The target here is a Toprim domain-containing protein from Bacteria, and the starting design is a nanobody of 112 residues. Everything said below about structure or binding is computed, and no assay stands behind it. Residue numbers simply count along each chain as shown, so they do not follow an antibody numbering scheme.

Target sequence: MAIVNKVIIVEGKSDKKRVQQVIAEPVNIICTHGTMSIDKLDDMIESLYDKQVFVLADSDDEGDRIRNWFKRYLSESEHIFIDKTYCQVANCPKQYLAHVLSKHGFTCKKETPLLPNINNERLVLVNE

Starting nanobody: EVQLVESGGGLVQAGGSLRLSCVASGISVGTNALAWYRQPPGNERDWVATIFKGLILYADSVKGRFTVSRDNAKNTLYLQMNSLEPEDTATYYCWDDENEIWGQGTLVTVSS

A model of the two together, with the target as the first chain:
Amino acid sequence: MAIVNKVIIVEGKSDKKRVQQVIAEPVNIICTHGTMSIDKLDDMIESLYDKQVFVLADSDDEGDRIRNWFKRYLSESEHIFIDKTYCQVANCPKQYLAHVLSKHGFTCKKETPLLPNINNERLVLVNE
Amino acid sequence: EVQLVESGGGLVQAGGSLRLSCVASGISVGTNALAWYRQPPGNERDWVATIFKGLILYADSVKGRFTVSRDNAKNTLYLQMNSLEPEDTATYYCWDDENEIWGQGTLVTVSS
């Protein structure tokens, strides 16, 4: 069993699945769906103590509620944003999600075919 | 069944231009993340560009010279290659990110 020091908070199981398809290092992925009871809150805070916590939620009302909760109760958490104009976490292209997570220090799987040596975060928004 | 079929490769002189096509079936080029890759002779496959909705990413080596576009009505992805160099010689592949499907490839040879 690997020692897991990083935790990614996502909204639901489909988000977790998408992240698992991309991440190439040990990480604990916790879904917050239905995790608002006092008992679950206490358990969650205890499990997150001394962990490096990242919040990866969609930019919608439910995602904002999750982010605000962590800002209030675990202010040291880091927040990862996906450009909502193009995707949500669960349907993000694996290559794009890997790019975003890599900016936050995660080791991500090489895509098939081999991941290119991308020199920077070259995200170019263009009109079609 | 998802299929990607590339075409448009050939022999071209350095400084020339070429347009590659990738005809898709079983997916929509307007919704799926699609990419161009290339494999130089005797080398590993390199990423060239990715398009997803209004987002396009280019490798440094091709930025400013190559342009990705698509025609949703024909369900076709294009790669316009300008100012070609001998280093651009490769088999070019179309790739669908979601299904992890390759096309068969189209060979581009750039001579000095």

The nanobody sits on a patch built mostly from the target's loops, with R18, K94 and Q95 contributed by helices. Its CDR2 runs beside the target segment from R122 to V126. There I56 and G54 form backbone-to-backbone hydrogen bonds with V124 and V126, while L57 packs on L123. F52, also in CDR2, rests on Y86, C87 and P93, and the small A33 of CDR1 touches P93 too. CDR3 brings acidic residues to a basic corner: E98 pairs with R18, E100 pairs with K94, and the side chain of D97 hydrogen-bonds to the backbone of K94 and Q95. Framework residues frame the patch. Y37 and W102 lie on P113 alongside W95 of CDR3, W47 covers P116 and I118, and R70 forms a salt bridge with E128.

The first step is E100V, in CDR3. E100 makes a salt bridge with the target's K94. Against the starting design, E100V likely wins on binding, by a plain margin, and it is carried forward. V100 gives up the salt bridge and packs on the target's E111 instead. One plausible reason is charge: a glutamate this close to E111 would be repelled, and valine would not.

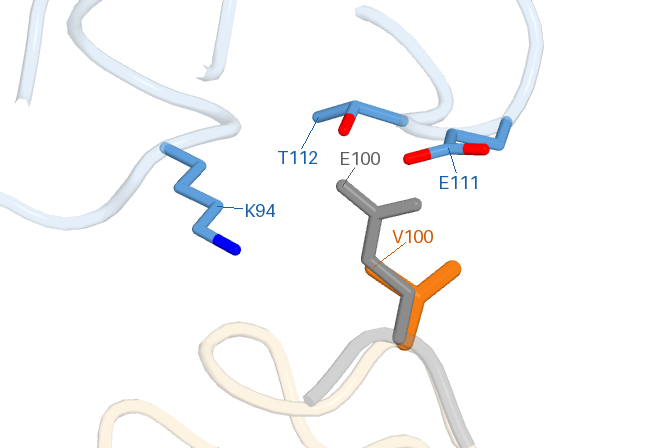
Close-up of E100V, with the old side chain in gray, the new one in orange and target residues K94, E111 and T112 in blue. Only one of the repeated predictions is pictured each time, with dashes for its possible hydrogen bonds; the text counts only contacts that most of the models share.

The next step is F52L, in CDR2. F52 packs its ring on Y86 and P93 of the target. The predicted effect is strongly unfavorable for binding, so F52 stays. The model finds no placement for L52 that it trusts. Leucine is still greasy but has no aromatic ring, which suggests that the ring itself matters against Y86 and P93.

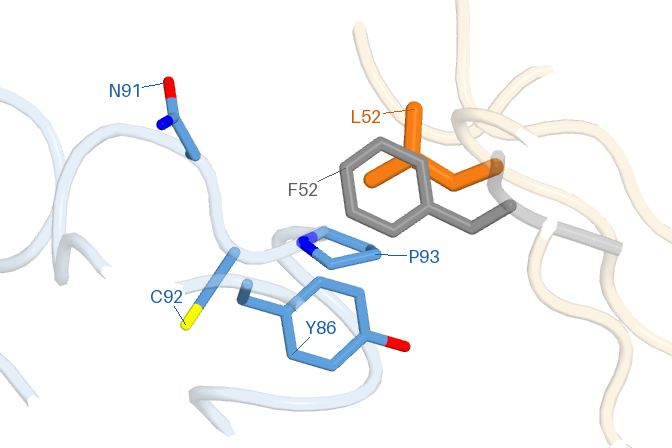
Close-up of F52L, with target residues Y86, N91, C92 and P93.

The binder is then changed by four CDR2 substitutions at once, F52R+I56T+L57Y+Y58K. Before the change, F52 packs on Y86 and P93, I56 on V126 and Y58 on V124, while L57 only grazes Y86, L115 and R122. What follows for binding is a predicted impairment, and a large one, so none of the four is kept. No reliable contacts can be read for the new residues. The set puts two positive charges and a polar threonine where mostly nonpolar side chains sat, a likely poor match, though the step cannot say which change does the harm.

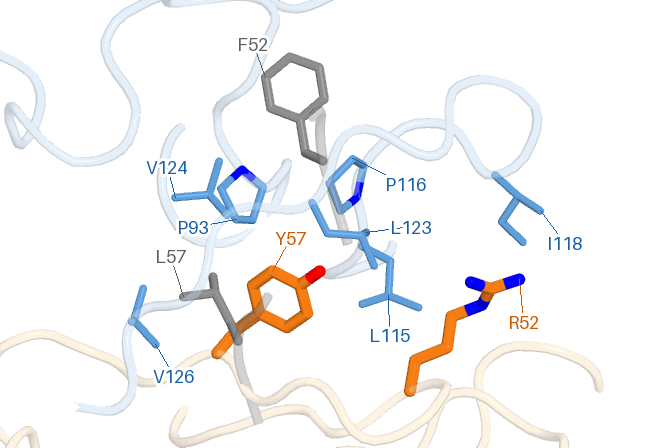
Close-up of L57Y and F52R, with target residues P93, L115, P116, I118, L123, V124 and V126.

A33Y comes next, in CDR1. A33 is a small side chain that packs only on P93. What the A33Y variant does to predicted binding, relative to the best design so far, is improve it by a large margin, and Y33 joins V100 in the design. Y33 reaches Y86, P93 and Q95 and hydrogen-bonds to Q95. Some contacts elsewhere go: W47 leaves L115, T50 loses its hydrogen bond to Q95, and L55 leaves Y86. The likely gain is a large aromatic side chain that also carries a polar group, set among a proline, a tyrosine and a glutamine.

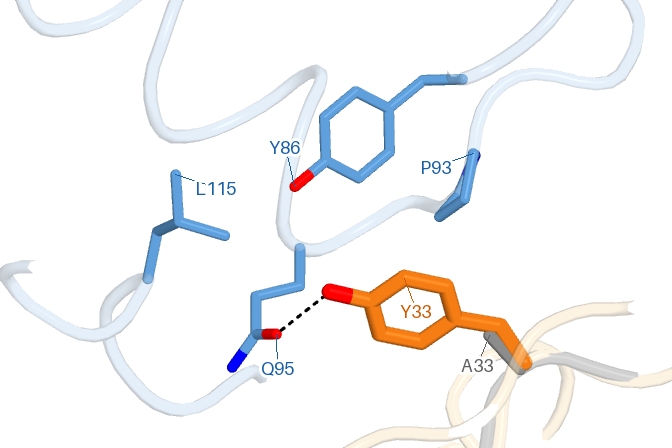
Close-up of A33Y, with target residues Y86, P93, Q95 and L115.

The following step combines Y33H+L57Q+Y58W+E98Q. Y33 holds the contacts just described, L57 packs on I118 and L123, and Y58 has no steady partner. E98 pairs with R18 through its charge and hydrogen-bonds to K94 through its own backbone. Against the best design so far, this combination likely loses on binding, and by a wide margin; it is dropped. The new side chains have no dependable placement. Glutamine cannot supply the charge that glutamate offers R18, and L57Q puts a polar group over nonpolar I118 and L123. Either could contribute, but the step does not separate them.

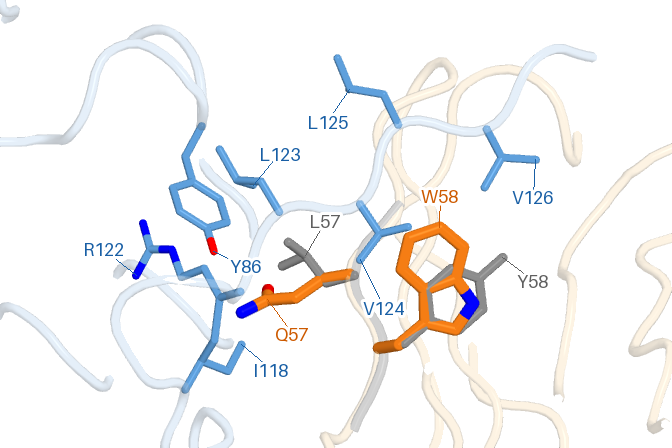
Close-up of L57Q and Y58W, the variant laid onto the earlier design's pose, with target residues Y86, I118, R122, L123, V124, L125 and V126.

Another set of four follows: F52V+G54N+Y58I+E98F. F52 packs on Y86 and P93, G54 makes only slight contact with L125, Y58 again has no steady partner, and E98 holds R18 and K94 as before. The effect is predicted to be highly unfavorable for binding, and the design is left unchanged. The model offers no trustworthy position for the replacements. Two losses stand out as candidates, the aromatic ring at 52 and the negative charge facing R18, though neither can be blamed alone.

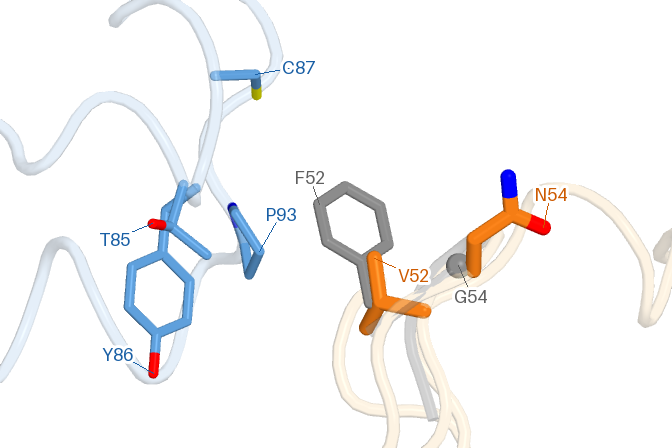
Close-up of F52V and G54N, the variant laid onto the earlier design's pose, with target residues T85, Y86, C87 and P93.

Now the binder is changed by I51L+F52L+I56F+Y58F, all in CDR2 and all swaps among nonpolar or aromatic residues. I51 lightly touches E128, F52 packs on Y86 and P93, I56 packs on V126, and Y58 has no steady contact. What follows for binding is, by prediction, severe impairment, and the earlier residues remain. None of the four new side chains settles into a pose worth reading. F52L already fares far worse on its own, so it may account for much of this, and the other three remain unjudged.

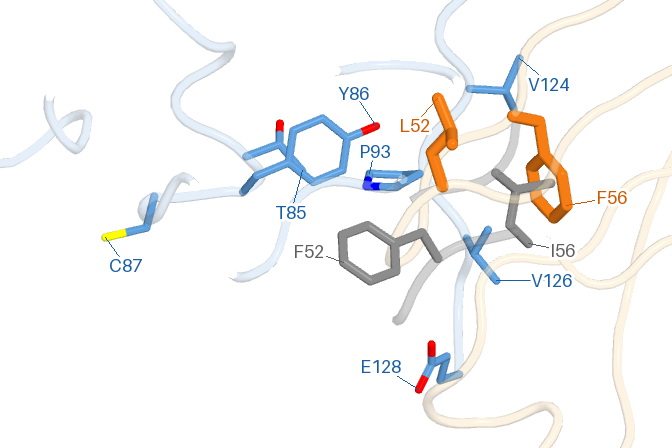
Close-up of I56F and F52L, with target residues T85, Y86, C87, P93, V124, V126 and E128.

D97E is a single substitution in CDR3. D97 packs on P93 and K94, and its side chain hydrogen-bonds to the backbone of K94 and Q95. What D97E does to predicted binding, relative to the best design so far, is reduce it sharply, so D97 stays. No confident contacts replace the old ones. Glutamate keeps the charge but is one carbon longer, so the likely problem is length.

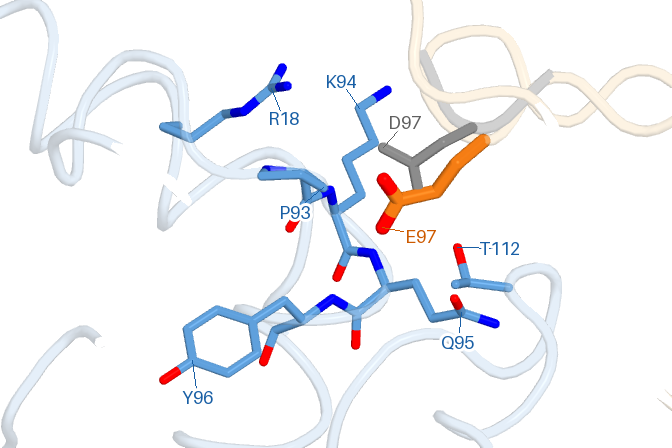
Close-up of D97E, the variant laid onto the earlier design's pose, with target residues R18, P93, K94, Q95, Y96 and T112.

L57F returns to CDR2, where L57 packs on I118 and L123. Against the best design so far, L57F likely ties on binding, and L57 is retained. F57 keeps I118 and trades L123 for R122, while Y33 loses its contact with Y86. Both side chains are large and nonpolar, which probably explains why the exchange costs and gains little.

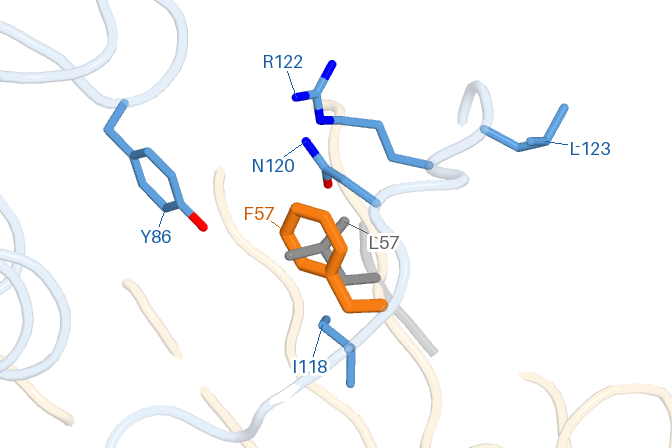
Close-up of L57F, with target residues Y86, I118, N120, R122 and L123.

V100I adds a single carbon to a CDR3 residue that packs on E111. The predicted effect is unfavorable for binding, by a plain rather than a large margin, and V100 is kept. I100 still packs on E111, but W95 no longer touches T112. The contacts explain this only partly; the extra bulk may simply fit less well.

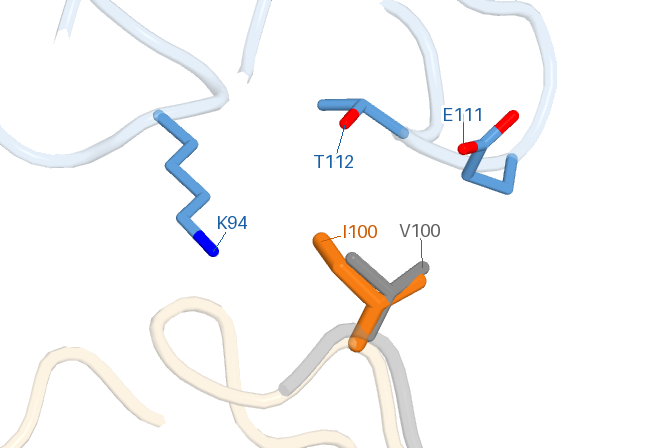
Close-up of V100I, with target residues K94, E111 and T112.

Y33F removes just the hydroxyl from the CDR1 tyrosine, which packs on Y86, P93 and Q95 and hydrogen-bonds to Q95. What follows for binding is a predicted impairment, a large one for so small a change, and Y33 stays. F33 still lies on P93 and Q95 but loses Y86 and the hydrogen bond. Since the ring is unchanged, the missing hydroxyl is the likely cause.

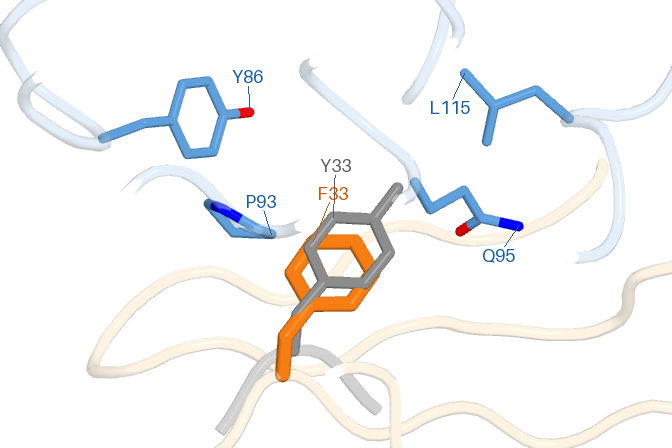
Close-up of Y33F, with target residues Y86, P93, Q95 and L115.

Y33V acts on the same tyrosine and the same contacts with Y86, P93 and Q95, this time removing ring and hydroxyl together. What the Y33V variant does to predicted binding, relative to the best design so far, is reduce it greatly, and it is not adopted. V33 has no position the model can vouch for. Valine can neither hydrogen-bond through its side chain nor offer an aromatic face, which is probably reason enough.

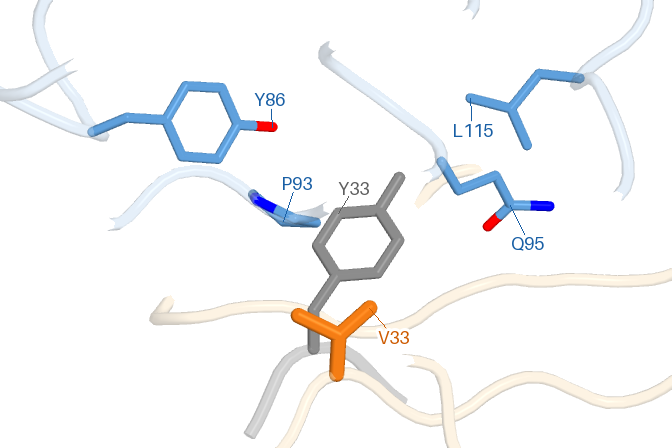
Close-up of Y33V, with target residues Y86, P93, Q95 and L115.

The next step changes four CDR2 residues together: F52W+G54K+I56L+L57W. F52 packs on Y86 and P93, G54 only grazes L125, I56 packs on V126, and L57 packs on I118 and L123. Against the best design so far, the combination likely wins on binding by a plain margin, and all four substitutions are carried forward. W52 still covers Y86 and P93. K54 gains a backbone-to-backbone hydrogen bond with L125, and L56 gains one with L123 while packing on L125. W57 lies on I118 and R122. Y33 loses Y86 and W95 loses T112. Broad aromatic surface and added backbone pairing may both help, but the gain belongs to the set and cannot be shared out.

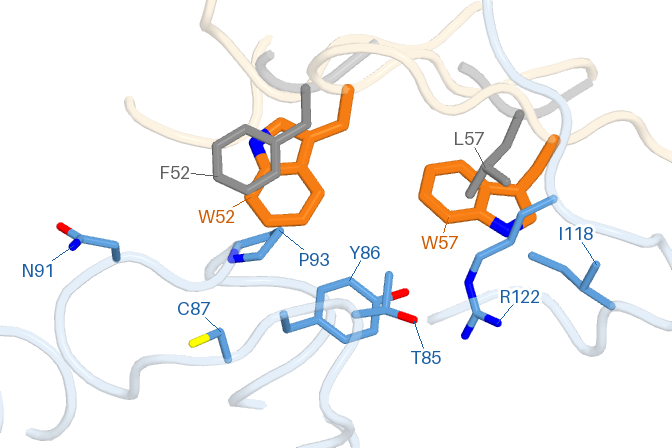
Close-up of L57W and F52W, with target residues T85, Y86, C87, N91, P93, I118 and R122.

Y33I+L55R+L56Y+Y58F is tried on this updated design. Y33 packs on P93 and Q95 and hydrogen-bonds to Q95; L55 lightly touches T85, R122 and L123; L56 has its backbone bond with L123 and its packing on L125; and Y58 packs on L123. The effect is predicted to be very unfavorable for binding, and nothing is kept. The new residues cannot be placed with confidence. I33 lacks the hydroxyl, and R55 would bring positive charge near R122; either may hurt, but the combination hides their shares.

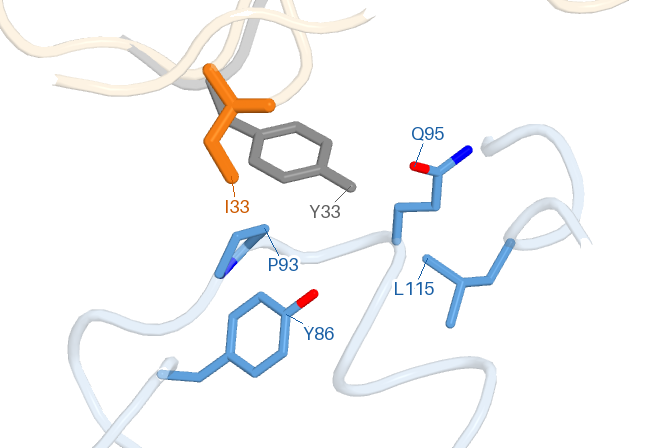
Close-up of Y33I, the variant laid onto the earlier design's pose, with target residues Y86, P93, Q95 and L115.

K54Y is a single substitution at a CDR2 residue whose contact is the backbone-to-backbone hydrogen bond with L125. What follows for binding is, by prediction, no net effect, and K54 is retained. Y54 makes the same type of bond with V124 instead. Such pairing does not use the side chain, which may be why lysine and tyrosine come out alike.

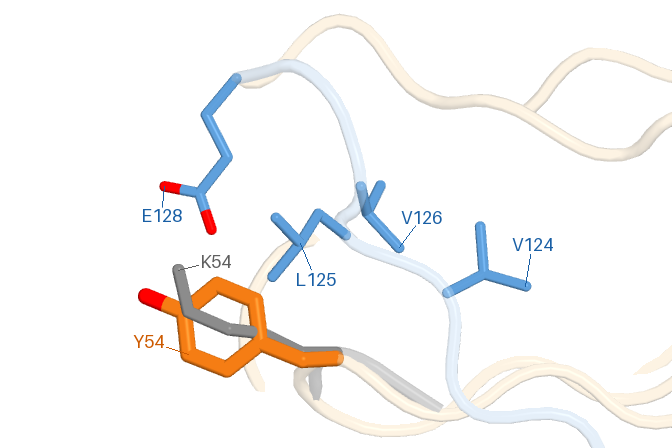
Close-up of K54Y, with target residues V124, L125, V126 and E128.

E98S tests the CDR3 glutamate by itself. E98 forms a salt bridge with R18, and its backbone hydrogen-bonds to K94. What E98S does to predicted binding, relative to the best design so far, is reduce it by a large margin, so E98 remains. S98 has no firm placement. Serine is short and uncharged, so the lost pairing with R18 is the likely reason.

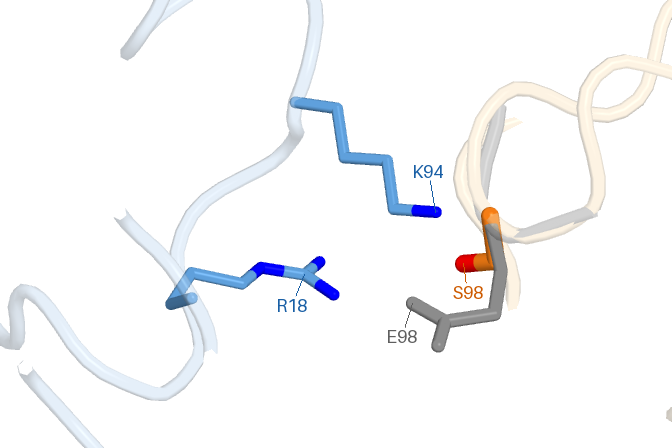
Close-up of E98S, the variant laid onto the earlier design's pose, with target residues R18 and K94.

The next combination is Y33F+K54G+W57R+V100N. Y33 packs on P93 and Q95 and hydrogen-bonds to Q95, K54 pairs by backbone with L125, W57 packs on I118 and R122, and V100 packs on E111. Against the best design so far, the four together likely lose on binding, heavily, and all are set aside. No contacts of the new residues can be trusted. Y33F is already harmful alone in an earlier version of the design, and R57 would set like charge near R122, but the individual costs are not resolved.

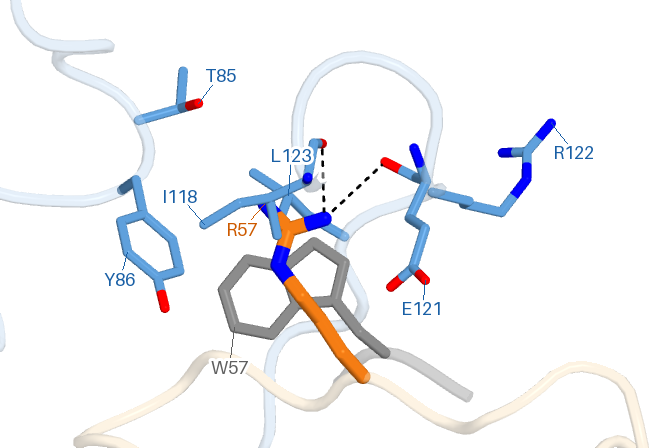
Close-up of W57R, with target residues T85, Y86, I118, E121, R122 and L123.

The last step is D97F, in CDR3. D97 packs on P93 and K94, with its side chain hydrogen-bonded to the backbone of K94 and Q95. The predicted effect is strongly unfavorable for binding, and D97 stays. The model does not hold F97 in any dependable pose. Phenylalanine has no polar group to replace those hydrogen bonds, which likely explains the loss.

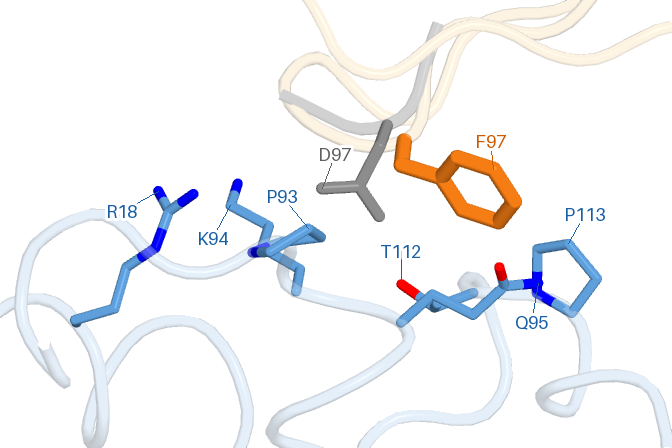
Close-up of D97F, the variant laid onto the earlier design's pose, with target residues R18, P93, K94, Q95, T112 and P113.

The overall best is therefore the starting nanobody with A33Y, F52W, G54K, I56L, L57W and E100V. It is predicted to bind far better than the start, through an interface the model places with confidence.

Best design: EVQLVESGGGLVQAGGSLRLSCVASGISVGTNYLAWYRQPPGNERDWVATIWKKLLWYADSVKGRFTVSRDNAKNTLYLQMNSLEPEDTATYYCWDDENVIWGQGTLVTVSS

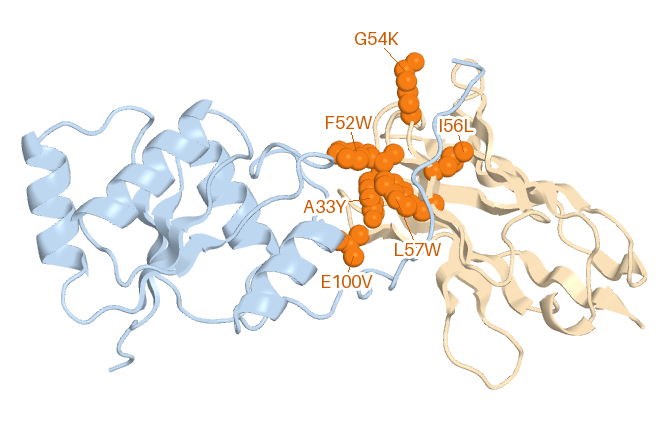
The whole final complex, with the target in pale blue, the binder in pale orange and the side chains that differ from the start as orange spheres.

What this target seems to want, as far as the predictions go, is a few exact polar contacts set among broad nonpolar ones. Position 33 favors tyrosine, which combines a ring for P93 with a hydrogen bond to Q95; phenylalanine and valine each fare far worse alone, and histidine and isoleucine appear only in failed combinations. Position 97 favors aspartate, whose side chain meets the backbone of K94 and Q95, and neither a longer acid nor an aromatic ring substitutes for it. Position 98 favors glutamate opposite R18. Serine fails there by itself, and glutamine and phenylalanine fail in company.

Position 52 favors an aromatic side chain over Y86 and P93. Leucine is poor alone, while tryptophan is supported only as part of a winning set. Position 57 accepts leucine or phenylalanine about equally, and tryptophan within that same set; polar or charged choices there appear only in losing combinations. Position 54 is tolerant, with lysine and tyrosine nearly equal, probably because its backbone does the work. Leucine at 56 is likewise backed only by the winning set. At 100, beside E111, the predictions favor compact, uncharged valine over both glutamate and the slightly larger isoleucine.

The things to avoid, then, are trimming the hydroxyl from Y33, altering D97 or E98, and giving up the ring at 52. Extra positive charge near R122 also looks risky, though it has been tried only alongside other changes.